# Nanobody variants against a RelE/ParE family toxin

The target is a bacterial type II toxin-antitoxin system RelE/ParE family toxin.

Target sequence: MQNVVFYKTPEGKSEIIEFLDDLQGRVETDKNARILREKMISYMKALACYGTRIGRPRVKHLEGDLWELRVLRYRVLFFCRKNGEIVLLHCFLKKSQKTPRRELAKAKRNRNDYIERFGS

Starting nanobody, numbered sequentially rather than by an antibody scheme: EVQLVESGGGLVQPGGSLRLSCAASGFTFSTSDMGWFRQAPGQEREFVAWITGLLDLTYYSDSAKGRFTISRDNAKNTVYLQMNSLKPEDTGVYFCAKSEGGPGYSDGDLSWGQGTQVTVSS

All structures and outcomes here are computed rather than measured, and real binding may differ.

## Candidate 1: p.Leu54Lys

The CDR2 edit p.Leu54Lys is predicted to be strongly deleterious relative to the starting design, which remains the reference. Binder Leu54 rests against target Phe6, Ile17 and Leu20, whereas the lysine variant cannot be placed reliably on the target. The likely cost is that of burying a charge in a hydrophobic patch.

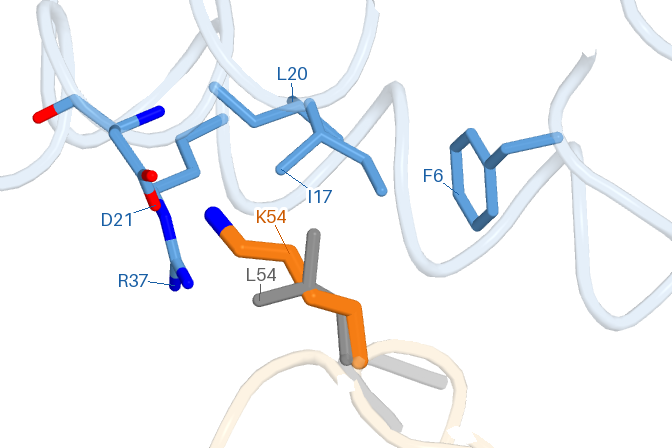
The p.Leu54Lys variant laid onto the reference pose, with the old side chain gray, the new one orange and target Phe6, Ile17, Leu20, Asp21 and Arg37 blue. Throughout, dashed lines are the polar contacts of just the one model drawn; only those that persist from model to model count as bonds in the text.

## Candidate 2: p.Pro103Ala

In CDR3, p.Pro103Ala comes out ahead in the prediction and becomes the reference. Alanine keeps the contact that proline makes with target Phe118, and binder Leu57 gains one with target Met1. Removing the proline ring may let the loop relax and the nanobody settle differently.

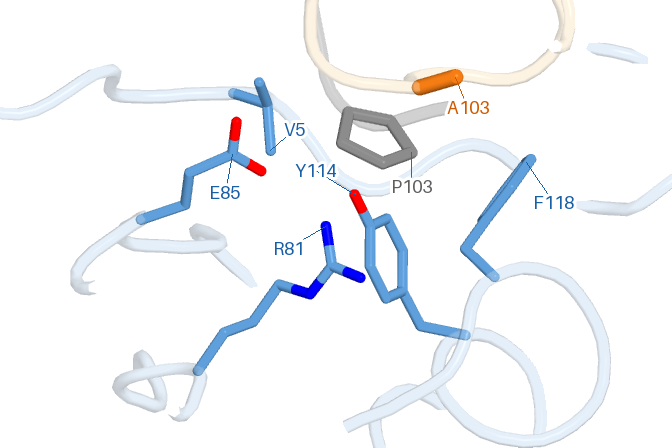
Close-up of p.Pro103Ala with target Val5, Arg81, Glu85, Tyr114 and Phe118.

## Candidate 3: p.Gly104His

With p.Gly104His in CDR3, the modelled interface deteriorates, and the edit is dropped. Glycine only grazes target Asn3, Val5, Glu85 and Tyr114. Histidine lies against Glu85, but binder Leu57 loses target Met1, suggesting that making room for the ring shifts the binder.

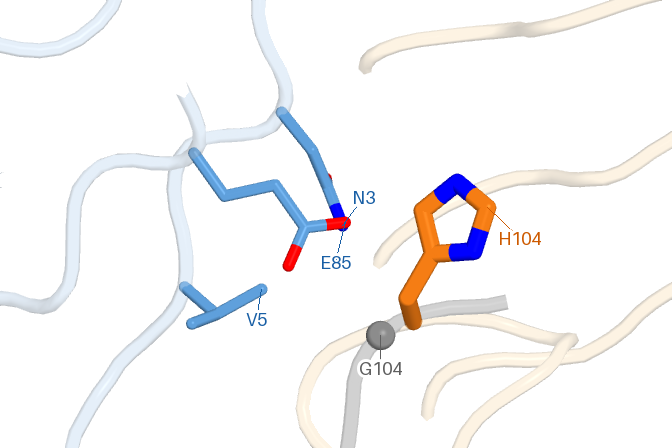
Close-up of p.Gly104His with target Asn3, Val5 and Glu85.

## Candidate 4: p.Gly104Phe

At the same position, p.Gly104Phe ranks far lower than the reference. The faint contacts of glycine give way to a complex with no dependable arrangement. A large nonpolar ring probably fits poorly beside polar target Asn3 and Glu85, and glycine stays.

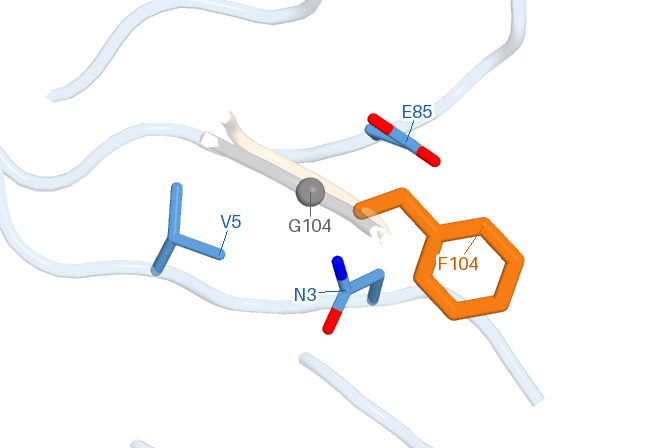
The p.Gly104Phe edit beside target Asn3, Val5 and Glu85.

## Candidate 5: p.Asp107Ser

The CDR3 edit p.Asp107Ser is a predicted loss and is not kept. Binder Asp107 forms a salt bridge with target Arg81, although it also lies near the like charge of target Glu85. Serine merely brushes target Arg81 and Phe118, and binder Ala103 no longer packs against Phe118. The salt bridge appears to outweigh any repulsion.

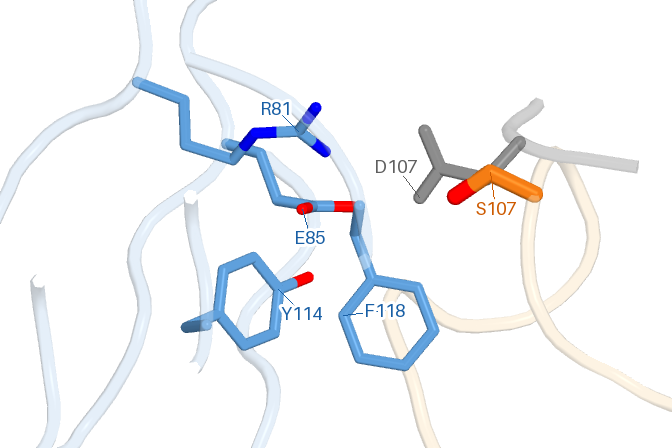
Close-up of p.Asp107Ser with target Arg81, Glu85, Tyr114 and Phe118.

## Candidate 6: p.Leu57Glu

In CDR2, p.Leu57Glu comes out far behind in the prediction and is discarded. Leucine contacts target Met1 and Lys45, while glutamate leaves the binder's placement uncertain. An acid near a lysine might seem attractive, but leucine probably uses the hydrocarbon stem of Lys45, a poor partner for a carboxylate.

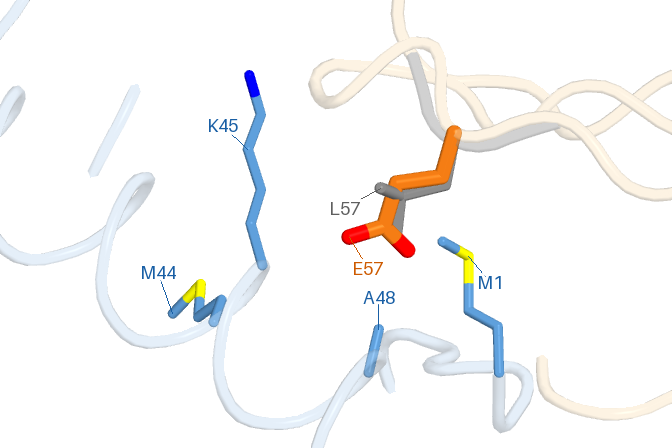
The p.Leu57Glu variant laid onto the reference pose, with target Met1, Met44, Lys45 and Ala48.

## Candidate 7: p.Ser106Asn

The edit p.Ser106Asn, in CDR3, is predicted to be deleterious, so the reference stands. Serine makes marginal contact with target Asn83 and Glu85. Asparagine finds no consistent partner, and binder Leu57 loses target Met1. The amide may lack the reach or geometry to bond here, though the contacts do not explain the change at Leu57.

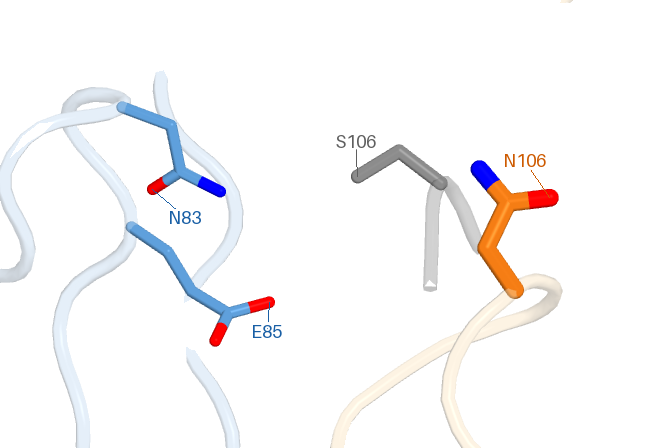
Close-up of p.Ser106Asn with target Asn83 and Glu85.

## Candidate 8: p.Asp33Arg

In CDR1, p.Asp33Arg brings a large predicted loss and is rejected. Binder Asp33 has no persistent contact with the target, yet the arginine variant yields no well-defined complex. Direct contacts do not explain this result; a longer side chain of opposite charge might disturb the binder's own loops.

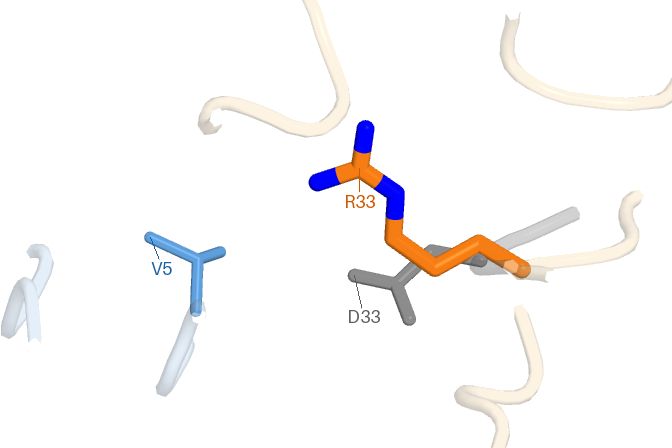
Close-up of p.Asp33Arg with target Val5.

## Candidate 9: p.Gly102Lys

The CDR3 edit p.Gly102Lys ranks lower and is not carried forward. The backbone of binder Gly102 hydrogen-bonds to target Tyr114. Lysine gives up that bond and only skims target Tyr114 and Phe118, while binder Leu57 parts from target Met1. The bond may depend on a close approach or backbone shape that glycine allows.

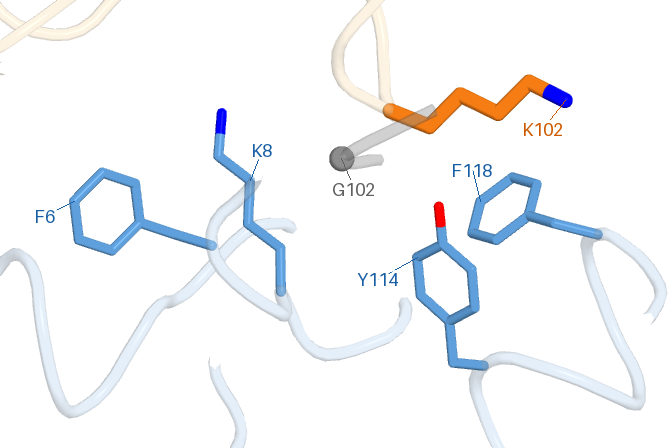
The p.Gly102Lys edit with target Phe6, Lys8, Tyr114 and Phe118.

## Candidate 10: p.Ser106Arg

With p.Ser106Arg in CDR3, the modelled interface improves, and this candidate becomes the reference. Where serine hardly reaches target Asn83 and Glu85, arginine hydrogen-bonds to the Asn83 backbone. Its length plausibly spans a gap that serine and asparagine cannot, and its positive charge suits the neighborhood of Glu85.

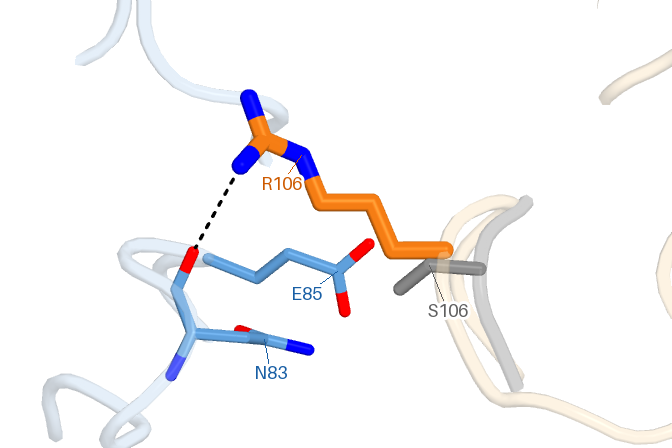
Close-up of p.Ser106Arg with target Asn83 and Glu85.

## Candidate 11: p.Leu55Phe

The CDR2 edit p.Leu55Phe is predicted to be strongly deleterious, and leucine is retained. Binder Leu55 nestles among target Val4 and Phe6, on a strand, and Ile41 and Met44, on a helix. With phenylalanine, no reliable binding mode emerges. Both side chains are hydrophobic, so the size and shape of the rigid ring are the probable problem.

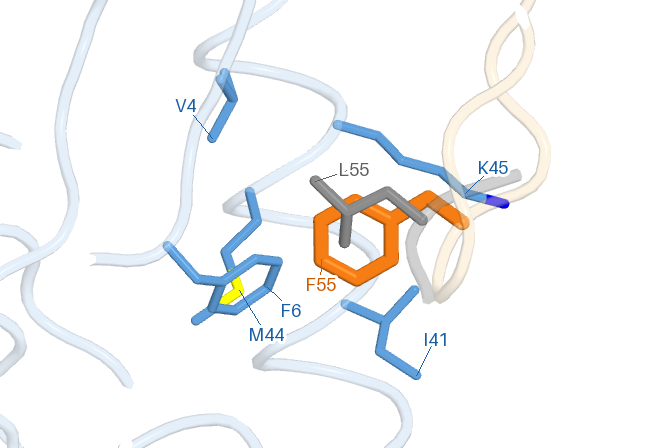
The p.Leu55Phe edit among target Val4, Phe6, Ile41, Met44 and Lys45.

## Candidate 12: p.Leu57Asp

Also in CDR2, p.Leu57Asp ranks far lower and is set aside. In the current reference, leucine leans on target Lys45; with aspartate, the docking becomes uncertain. Two acids of different length now fare alike, which points to their charge or the loss of nonpolar surface as the cause.

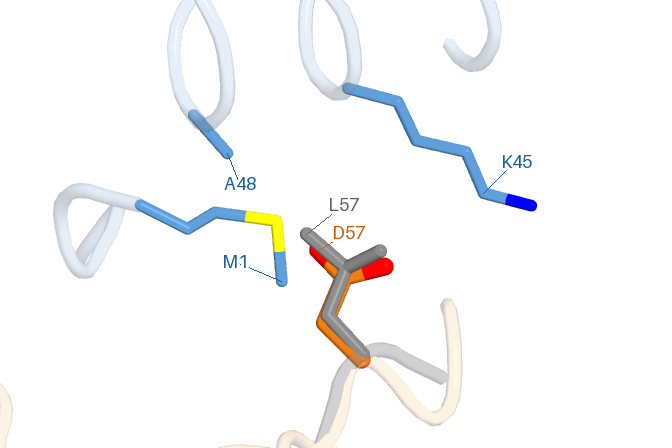
The p.Leu57Asp variant laid onto the reference pose, with target Met1, Lys45 and Ala48.

## Candidate 13: p.Gly104Ser

The CDR3 edit p.Gly104Ser is predicted to be beneficial and joins the reference. Glycine lightly touches target Asn3, Val5, Arg81, Glu85 and Tyr114, whereas serine hydrogen-bonds to Glu85. Binder Arg106 trades its bond to the target Asn83 backbone for a salt bridge with Glu85, and binder Asp107 gains contact with target Phe118. A small hydroxyl group seems to fit where the histidine and phenylalanine rings are too bulky.

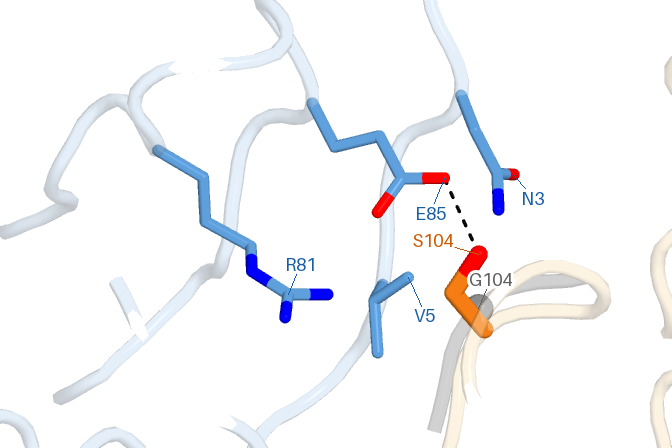
Close-up of p.Gly104Ser with target Asn3, Val5, Arg81 and Glu85.

## Candidate 14: p.Ala103Ile

With p.Ala103Ile in CDR3, the modelled interface deteriorates sharply, and alanine stays. Alanine sits against target Phe118, but the variant docks differently, with isoleucine against target Glu38. The bulky, beta-branched side chain probably cannot be accommodated in the original arrangement.

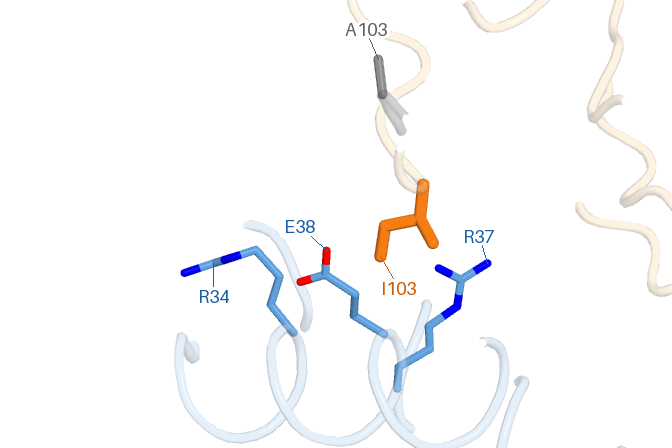
Close-up of p.Ala103Ile, with the reference binder laid onto the new pose beside target Arg34, Arg37 and Glu38.

## Candidate 15: p.Gly102Tyr

In CDR3, p.Gly102Tyr comes out far behind in the prediction and is dropped. Tyrosine reaches target Gly12 and Phe118, but the backbone hydrogen bond to target Tyr114 disappears. Binder Thr31 also loses target Ile17, and binder Asp107 and Asp109 both lose Phe118. As with lysine, adding a side chain here appears to displace the loop.

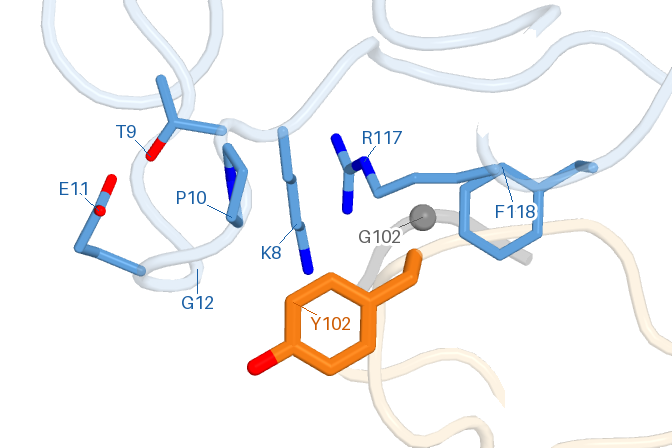
The p.Gly102Tyr edit with target Lys8 through Gly12, Arg117 and Phe118.

## Candidate 16: p.Ala103Ser

The CDR3 edit p.Ala103Ser is predicted to be neutral, so the reference keeps alanine. Serine meets target Phe118 just as alanine does. Taken with the proline and isoleucine results, this suggests that a small, unconstrained residue matters more here than hydrophobicity.

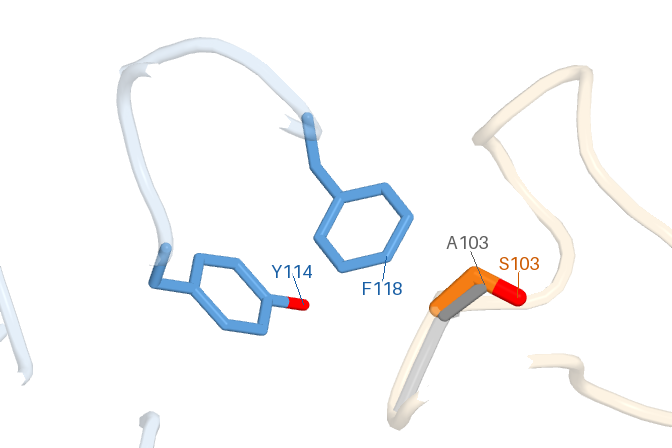
Close-up of p.Ala103Ser with target Tyr114 and Phe118.

## Candidate 17: p.Leu54His

In CDR2, p.Leu54His ranks lower and is not adopted. Histidine preserves the contacts of leucine with target Phe6, Ile17 and Leu20, and adds a hydrogen bond to target Asp21. That bond presumably fails to repay the cost of placing a polar ring on a hydrophobic surface.

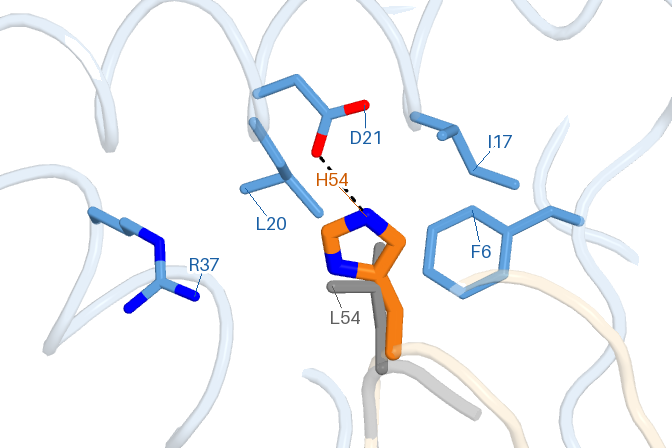
Close-up of p.Leu54His with target Phe6, Ile17, Leu20, Asp21 and Arg37.

## Candidate 18: p.Leu54Asp

At the same position, p.Leu54Asp gives a large predicted loss, leaving the reference unchanged. Leucine covers target Phe6, Ile17 and Leu20, whereas the aspartate variant has no trustworthy placement. This patch appears to tolerate a charge of either sign even less than it does histidine, and nearby target Asp21 may further repel an acid.

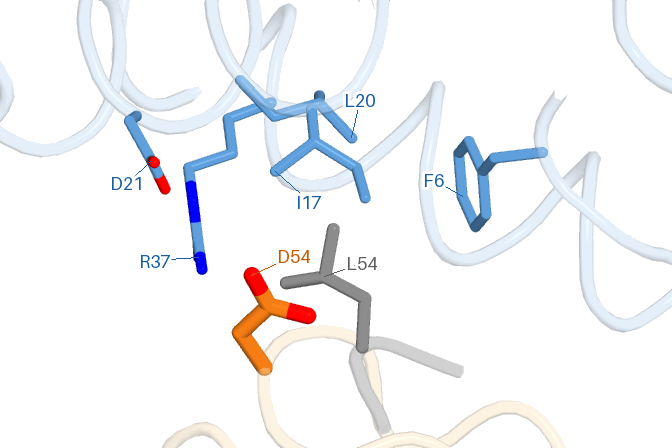
The p.Leu54Asp variant laid onto the reference pose, with target Phe6, Ile17, Leu20, Asp21 and Arg37.

## The design with p.Pro103Ala, p.Gly104Ser and p.Ser106Arg

Candidate 13, which carries these three CDR3 edits, is the best design overall. It ranks far higher than the starting nanobody, and its interface is predicted with confidence.

Final sequence: EVQLVESGGGLVQPGGSLRLSCAASGFTFSTSDMGWFRQAPGQEREFVAWITGLLDLTYYSDSAKGRFTISRDNAKNTVYLQMNSLKPEDTGVYFCAKSEGGASYRDGDLSWGQGTQVTVSS

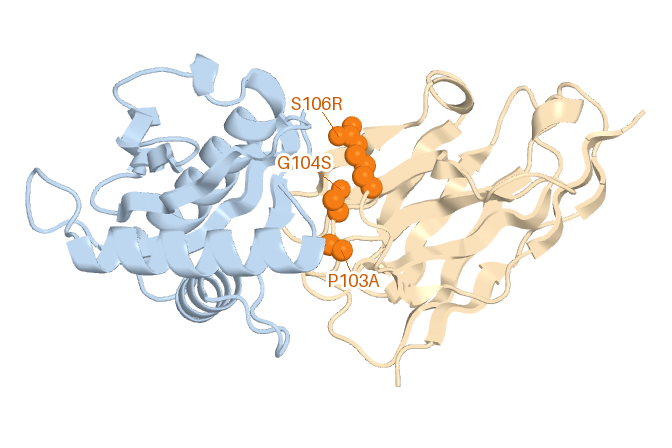
The whole final complex, with the target pale blue, the binder pale orange and the side chains of binder Ala103, Ser104 and Arg106 as orange spheres.

## What the predictions favor against this target

In CDR2, the predictions favor aliphatic side chains: binder Leu54 on target Phe6, Ile17 and Leu20, binder Leu55 among target Val4, Phe6, Ile41 and Met44, and binder Leu57 against target Lys45.

In CDR3, they favor small residues followed by charged ones. Binder Gly102 bonds through its backbone to target Tyr114, and alanine or serine at 103 fits against target Phe118. Target Glu85 pairs with a small hydrogen-bond donor, binder Ser104, and a long cation, binder Arg106, while target Arg81 pairs with an acid, binder Asp107.

Binder Thr31 on target Ile17, binder Tyr59 and Tyr105 at the target's N-terminus, and binder Asp109 on target Phe118 complete the modelled interface, but their preferences are untested.

The predictions argue against charged or polar residues at binder position 54, phenylalanine at 55, acids at 57, bulky side chains at 102 to 104, asparagine at 106, removal of the acid at 107, and arginine at 33. A new contact alone is not enough: in these models, the side chain must also suit the size and polarity of its site.